Client: The target is a cupin domain-containing protein from Bacillaceae, and the site mixes greasy side chains with acidic loops. How can an antibody cover the former without stranding the latter away from water or hydrogen-bond partners?

The target sequence: MSISYQKTLNSKQVEVFISNMEETKWEPFVVEGMELGQAHVLRTDIETGTVSGLWKHSPEEHPDGMPFLIHGNETFYVLQGSAELYTPDGEVIQLKKGDMFSGSDGFSATWKTTAPFIKFYTISSAK

The starting antibody Fv: VH: QVQLQQSGAELVKPGASVKLSCKASGYTFTLYLMYWVKQRPGQGLEWIGEIYPRNGKTNFNEKFKSKATLTVDKSSSTAYMQLSSLTSEDSAVYYCTRSLYGSYWGQGTLVTVSA VL: DIQMTQSPASLSVSVGETVTITCRASENIFFGLAWYQQKQGKSPQLLVYAVFFLGDGVPSRFSGSGSGTQYSLKINSLQSEDFGSYYCQHSNVGSRTFGGGTKLEIK

A model of the two together, with the target as the first chain:
């Protein structure tokens, strides 16, 4: 469960969102009928088109991999586990705990989780 | 370039069957769910069912379980839908669409059931 | 069997206005909500998936929101090319339901 606060700081209305990975309720991330792991949305900002949160996935969920496509921009930090990204031009990107990844609009790969994976992400829409 | 190319229009008689095709290209066919949608003239969209090409597993809207049969041919990256015991209620445009991350719909196949 | 109630059924608006279309689900559908646009004579096109995320090439004037059983599509500063029908869709593993649609017409 995320916790959010509204407060006034320096005569401005601000919002603060705080959650804890060990206390987070994970929801199935179902996109057009496919469960693509589980997610927790920390914050959504409709005006900037920004979504931040946690996402997790296990190797047995999609043993042959699953599609990964970036709309807008996505940056994430790997909190746990490992994965491989297979790009259409044949490159393989290795991801492991501690890595930071940032990709721009249109990045496409097959995502294969190789150890139970958790990332903190921020996605912003293009424009 | 993801493309879903559907078979051409069908004019068929009541009681007959028809098999529609949807040829996929530009992506790994087995990684994405394929589903089918019915739209009668001037009406909304109606989900028929889906097939996962990796293993052929299907799920159907209960309304269409006895009407539609879904199959795939992985070697040709083609999905098929057979509609049986056709009536005038089956006259519609039928779309195939690939799940995930975009507007990847076939162009539609018009089926007209007429005596 | 999840029911999706979409409203309004039709809407007459002017270019430049802001439009909100809503869908109500018969139960909590979590991330399982998408929005589609269908222009006359064309195949539907994805606008929003997983409640919040814009589809490929979708202008930022479109936004999705909601949780639980209440969901909305918002179009800021409507453009002439936004005419057509809009459909919400719930999807889960093994099931999908479209809303009844909203016809968006120019005033």
């Amino acid at each position: 469960m995320s916790i959010s606060y509204q407060k006034t700081l320096n005569s401005k209305q601000v919002e603060v969102f705080i959650s804890n990975m060990e206390e987070t309720k994970w929801e199935p991330f179902v996109v057009e009928g496919m469960e693509l792991g589980q997610a927790h949305v920390l914050r959504t900002d409709i005006e900037t088109g920004t979504v931040s949160g946690l996402w997790k996935h296990s190797p047995e969920e999609h043993p042959d991999g699953m599609p990964f496509l970036i709309h807008g921009n996505e940056t994430f930090y790997v909190l746990q586990g490992s994965a491989e990204l297979y790009t259409p031009d044949g490159e393989v990107i290795q991801l492991k705990k501690g890595d930071m990844f940032s990709g721009s609009d249109g990045f496409s790969a097959t995502w294969k989780t190789t150890a139970p994976f958790i990332k903190f992400y921020t996605i912003s829409s293009a424009k | 370039q993801v493309q879903l190319q559907q078979s051409g229009a069908e004019l068929v008689k009541p009681g007959a069957s028809v098999k529609l095709s949807c040829k996929a290209s530009g992506y790994t066919f087995t990684l994405y769910l394929m589903y089918w949608v019915k739209q009668r003239p001037g009406q909304g969209l109606e989900w028929i069912g889906e097939i996962y090409p990796r293993n052929g597993k299907t799920n159907f809207n209960e309304k269409f379980k006895s009407k539609a049969t879904l199959t795939v041919d992985k070697s040709s990256s083609t999905a098929y839908m057979q509609l049986s015991s056709l009536t005038s209620e089956d006259s519609a445009v039928y779309y195939c669409t690939r799940s995930l991350y975009g507007s990847y719909w076939g162009q539609g196949t018009l089926v007209t059931v007429s005596a | 069997d999840i029911q999706m109630t979409q409203s309004p059924a039709s809407l007459s608006v002017s270019v430049g206005e802001t439009v909100t279309i809503t869908c109500r689900a018969s139960e909590n559908i979590f991330f399982g909500l998408a929005w589609y646009q269908q222009k006359q004579g064309k195949s539907p096109q994805l606008l929003v998936y997983a409640v919040f995320f814009l589809g490929d090439g979708v202008p930022s004037r479109f936004s999705g929101s909601g949780s639980g059983t209440q969901y909305s599509l918002k179009i800021n500063s409507l453009q002439s090319e936004d005419f057509g029908s809009y459909y919400c869709q719930h999807s889960n593993v093994g099931s999908r339901t479209f809303g009844g649609g909203t016809k968006l017409e120019i005033k």

Consultant: Every structure and effect I describe is computed, and nothing rests on binding measurements. Numbering is sequential along each chain. Antibody residues are labelled heavy or light, and unlabelled residues are the target's. Each mutant is made from, and compared with, the running best, initially the starting design.

Client: What does light V93K do in CDR-L3?

Consultant: Predicted binding is about the same, so valine stays. It only grazes V30, G33 and E35, and lysine finds no lasting partner despite the nearby acid.

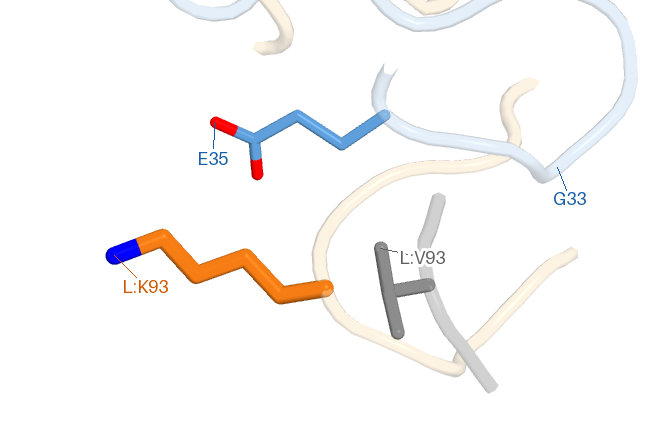
Light V93K near G33 and E35, with the old side chain gray, the new one orange and target residues blue. In every panel, a dashed line is a polar contact in that particular model; a bond that most other predictions lack is treated as absent in the text.

Client: And heavy Y32I in CDR-H1 with light N92T in CDR-L3?

Consultant: The pair is expected to hurt. Heavy Y32 rests against P67, while light N92 skims V30 and G33. The mutant has no reliable pose. Aromatic rings suit proline, so losing one may matter, but neither mutation is isolated.

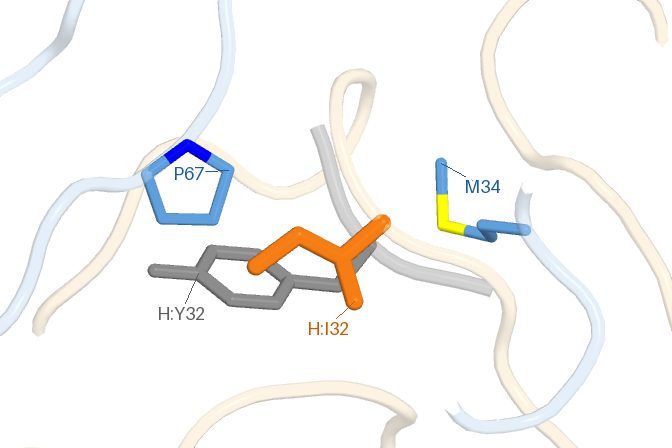
Heavy Y32I beside M34 and P67.

Client: What about heavy S99G in CDR-H3?

Consultant: It is predicted to bind far more weakly. Serine merely brushes E32 and M34, and the mutant's placement is uncertain, so contacts explain little. Glycine may loosen the loop.

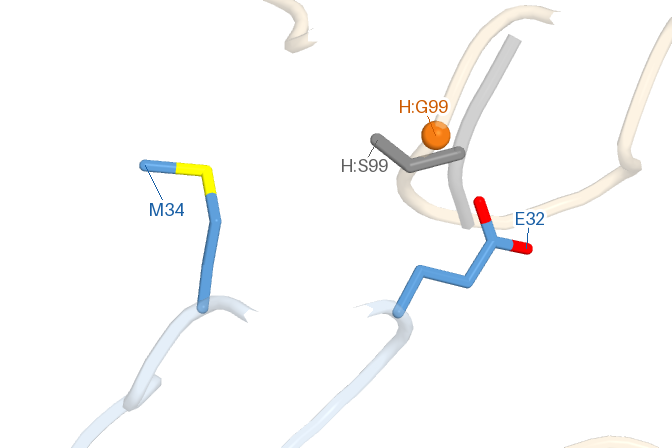
Heavy S99G with E32 and M34.

Client: Suppose heavy Y101M, in CDR-H3, accompanies light V93K.

Consultant: That is predicted to weaken binding. The tyrosine lies against P67 and L69, and no dependable pose emerges for the mutant. Since light V93K alone is neutral, suspicion falls on losing the ring.

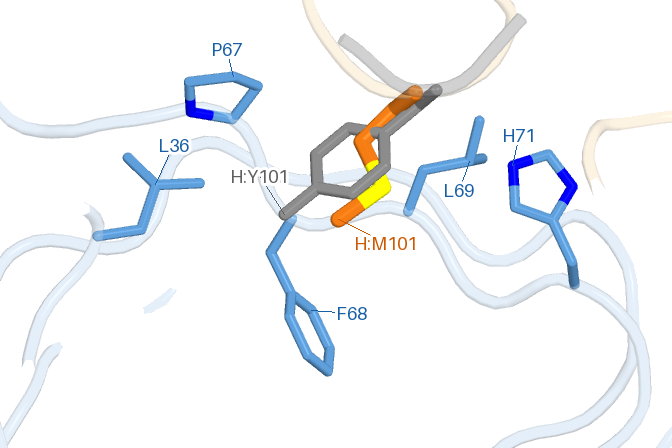
Heavy Y101M among L36, P67, L69 and H71.

Client: How does heavy R98N fare?

Consultant: It is expected to be a much weaker binder. This arginine at the base of CDR-H3 hardly reaches E32, and the mutant cannot be placed confidently. Arginine might support the loop or complement the acidic surface, but direct contacts leave the cause open.

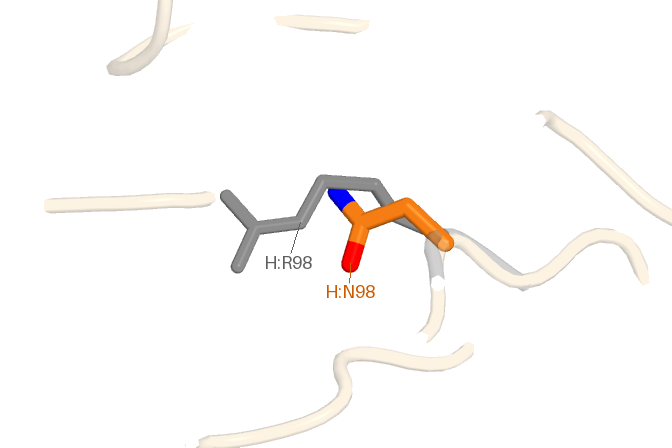
Heavy R98N laid onto the earlier pose, with no target residue close enough to draw.

Client: Take heavy S99D with light F52Y in CDR-L2.

Consultant: Together they are expected to hurt badly. The serine sits near E32 and light F52 against T44, but the new contacts are uncertain. Aspartate could repel E32, although the added tyrosine hydroxyl may also contribute.

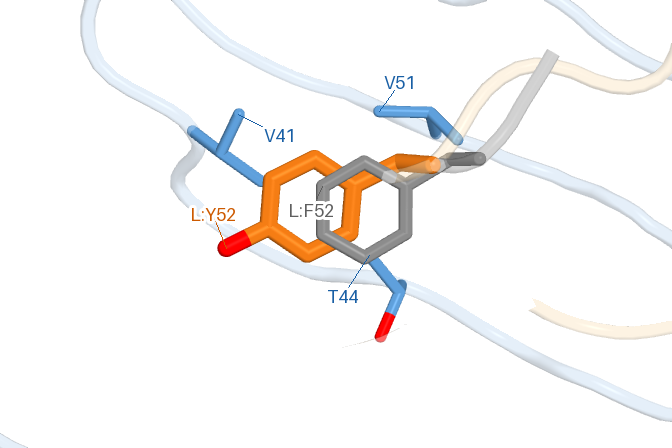
Light F52Y near V41, T44 and V51.

Client: What of heavy Y32L with light N92F?

Consultant: This mutant is predicted to bind much more weakly, and it lacks a trustworthy pose. It removes the ring from P67 and adds bulk near V30; either could be costly.

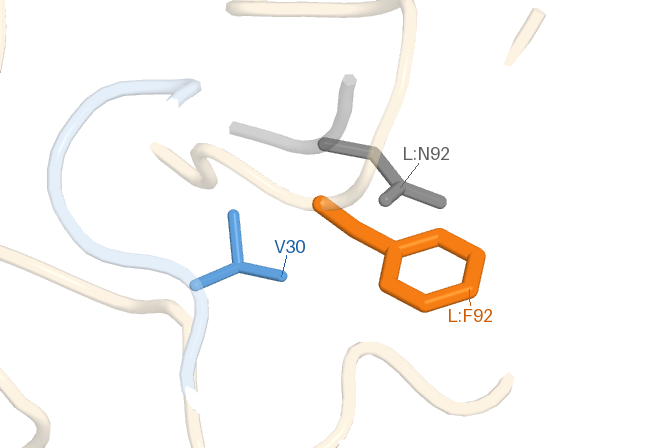
Light N92F laid onto the earlier pose, beside V30.

Client: And heavy Y101L alone?

Consultant: The modelled interface deteriorates. Leucine still meets P67 and L69, so the partners alone don't explain it. As with methionine, a hydrophobic side chain seems insufficient to replace tyrosine's flat ring or hydroxyl.

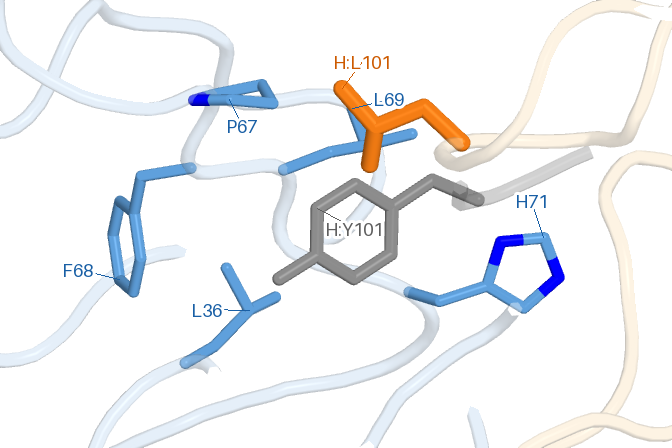
Heavy Y101L among L36, P67, L69 and H71.

Client: What happens with light F30Y in CDR-L1?

Consultant: Predicted binding is essentially unchanged, and the starting design remains the running best. Either ring leans on E27, and the hydroxyl adds no evident interaction.

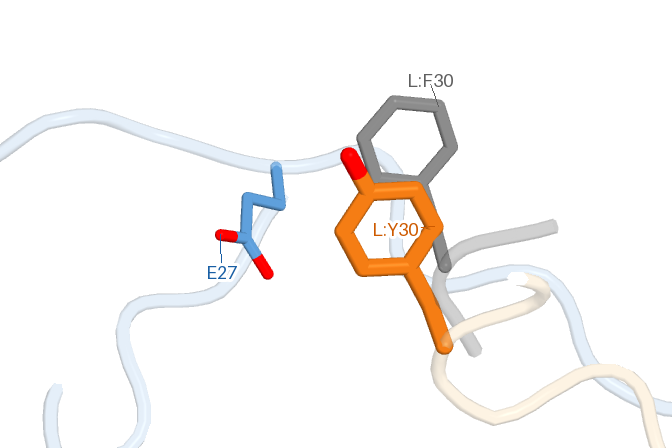
Light F30Y beside E27.

Client: Consider heavy L33I in CDR-H1 with light L54F in CDR-L2.

Consultant: This mutant is predicted to bind far more tightly and becomes the running best. Heavy I33 keeps leucine's contact with M34 but leaves G33. Light L54 only grazes H71 and S125, whereas phenylalanine lies against K127, whose long hydrocarbon stem can suit a ring.

The pose also shifts. Heavy L31 gains D64, heavy Y101 gains V31, and light V93 settles against V30. Meanwhile heavy R54 loses its salt bridge to D64, heavy L100 leaves M34, and light F30 leaves E27. The benefit may come from this reseating, and neither mutation can be credited alone.

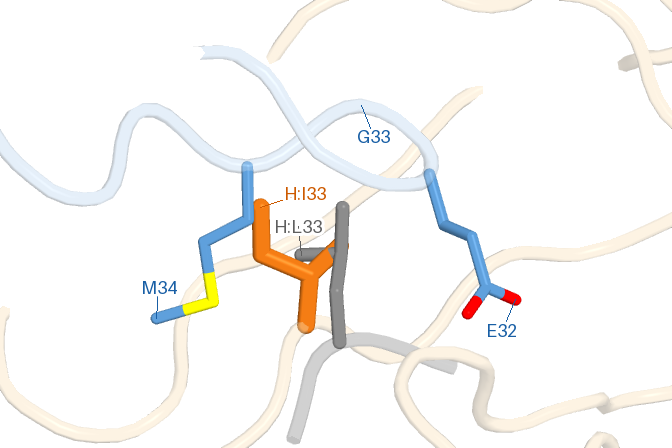
Heavy L33I with E32, G33 and M34.

Client: From there, what about light Y49N in the framework with light G94R in CDR-L3?

Consultant: They are predicted to weaken binding sharply. Light Y49 covers V31 and E32, and light G94 just reaches G33. With no reliable pose for the mutant, lost aromatic cover and crowding by arginine are both plausible.

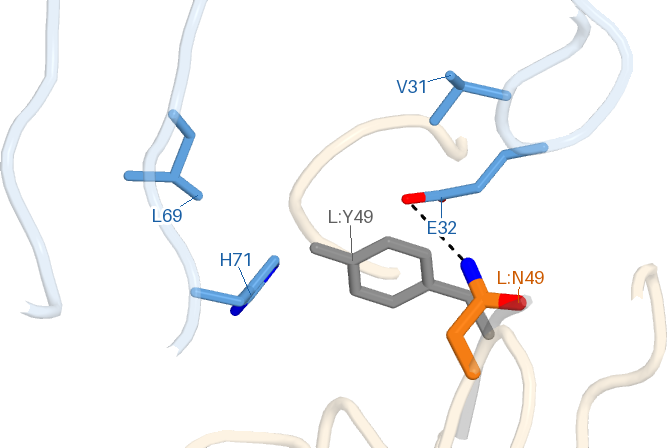
Light Y49N near V31, E32, L69 and H71.

Client: And heavy R54S in CDR-H2?

Consultant: The modelled interface improves, making this the running best. Arginine, already without its salt bridge, simply rests on P63 and D64. Serine hydrogen-bonds to D64, and heavy L31 gains contact with G65. A short donor seems to fit this acidic loop better than a long, unpaired cation.

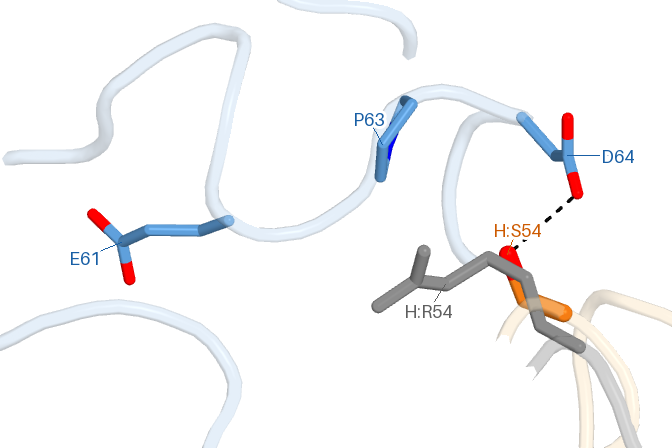
Heavy R54S beside E61, P63 and D64.

Client: How about heavy L100V in CDR-H3 with light V93K?

Consultant: That is expected to be a far weaker binder. Leucine reaches V31, L36 and P67; the shorter valine keeps P67 but trades the others for M34. Light V93 now lies against V30 and E35, and lysine holds neither, so its earlier neutrality may no longer apply. Both losses could count.

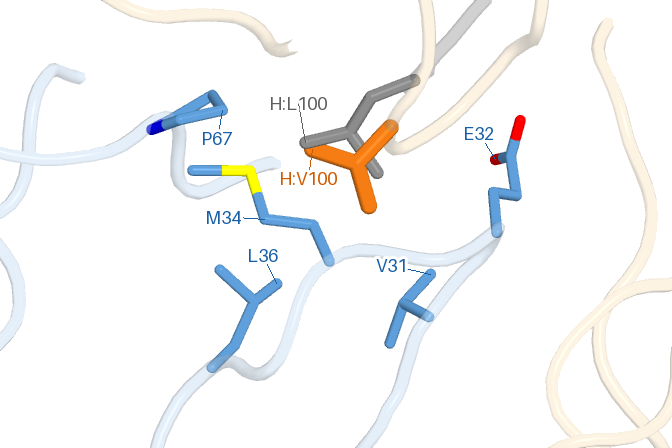
Heavy L100V among V31, M34, L36 and P67.

Client: What if light Y49N comes with light R96T in CDR-L3?

Consultant: The combination is expected to hurt. In the running best, light Y49 contacts E32 and H71 and hydrogen-bonds to H71. Asparagine bonds to E32 instead, while threonine gives up arginine's bond to the E32 backbone. Heavy Y35 picks up that backbone, but heavy S54 loses D64 and heavy Y52 loses M34. The new hydrogen bonds apparently fail to repay the losses.

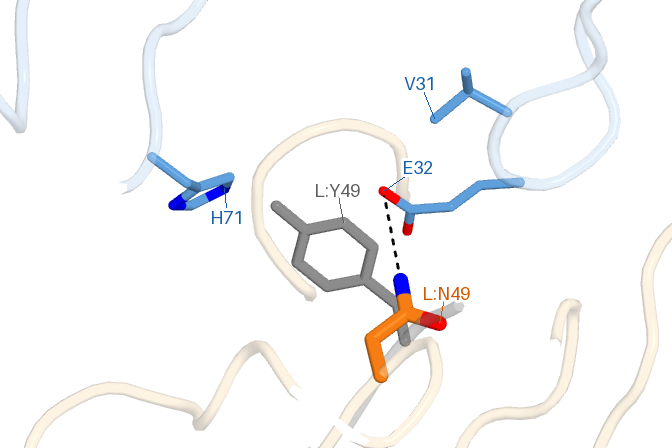
Light Y49N with V31, E32 and H71.

Client: And heavy S99L with light Y49L?

Consultant: The modelled interface deteriorates greatly. Heavy L99 presses on E32, which serine only brushes, and light L49 keeps E32 but loses both packing and hydrogen bonding with H71. Surrounding a carboxylate with leucines may be costly, though the effects cannot be separated.

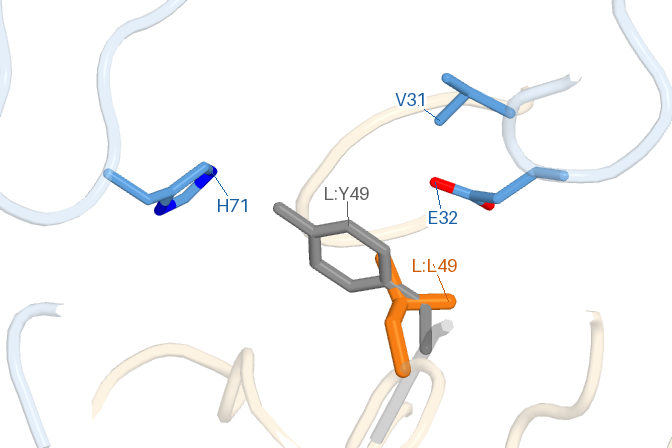
Light Y49L near V31, E32 and H71.

Client: What does heavy L31F do in CDR-H1?

Consultant: It is predicted to weaken binding greatly. Phenylalanine retains leucine's contacts with D64, G65, P67 and T110 and adds M66. However, heavy S54 loses its bond to D64, heavy Y52 leaves M34, and heavy L100 leaves P67. The larger ring may prop its neighbors away from the target.

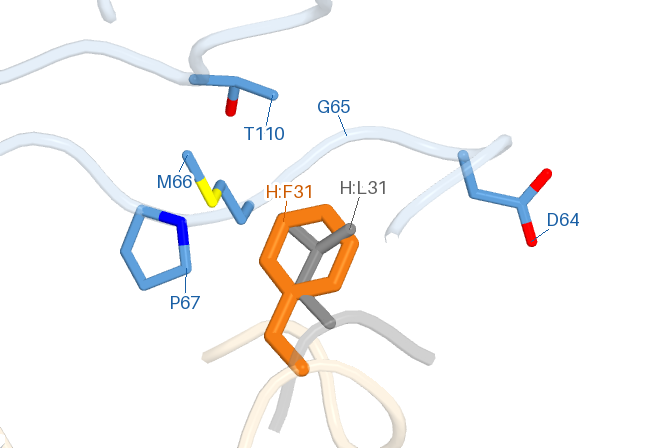
Heavy L31F among D64, G65, M66, P67 and T110.

Client: Which design is best overall?

Consultant: The one carrying heavy L33I, heavy R54S and light L54F. It is predicted to bind far more tightly than the start, with a confidently modelled interface.

Its sequence: VH: QVQLQQSGAELVKPGASVKLSCKASGYTFTLYIMYWVKQRPGQGLEWIGEIYPSNGKTNFNEKFKSKATLTVDKSSSTAYMQLSSLTSEDSAVYYCTRSLYGSYWGQGTLVTVSA VL: DIQMTQSPASLSVSVGETVTITCRASENIFFGLAWYQQKQGKSPQLLVYAVFFFGDGVPSRFSGSGSGTQYSLKINSLQSEDFGSYYCQHSNVGSRTFGGGTKLEIK

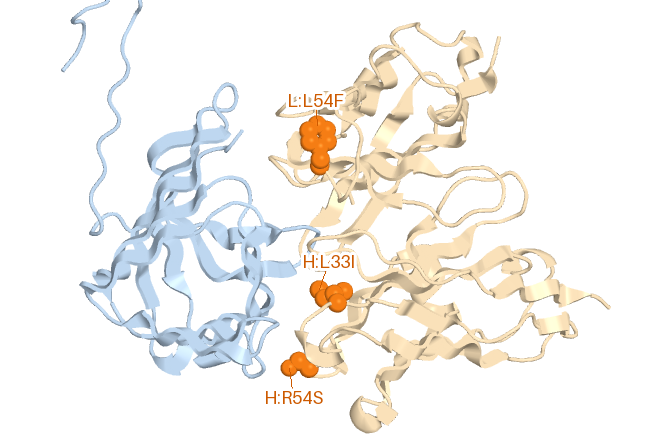
The whole final complex, with the target pale blue, the antibody pale orange and the mutated side chains as orange spheres.

Client: So what does this target want from a binder?

Consultant: The predictions favor closely fitted hydrophobic cover over V31, L36, P67 and L69, supplied by leucines at heavy 31 and 100 and tyrosines at heavy 32 and 101. Heavy I33 and heavy Y52 cover M34, and light V93 covers V30. Heavy I33 is favored together with light F54, although the latter has no steady contact in the final model.

Around that core, they favor well-placed hydrogen bonds: heavy T30 and heavy S54 to D64, light Y49 to H71, and light S91 and light R96 to the backbone of G33 and E32, respectively. They also favor keeping heavy R98 and heavy S99, despite their scant contact.

The clearest things to avoid are phenylalanine at heavy 31, asparagine at heavy 98, glycine at heavy 99 and an aliphatic replacement for heavy Y101. Shortening heavy L100 or removing the ring at heavy 32 or light 49 also looks unfavorable, though that evidence comes only from paired mutations.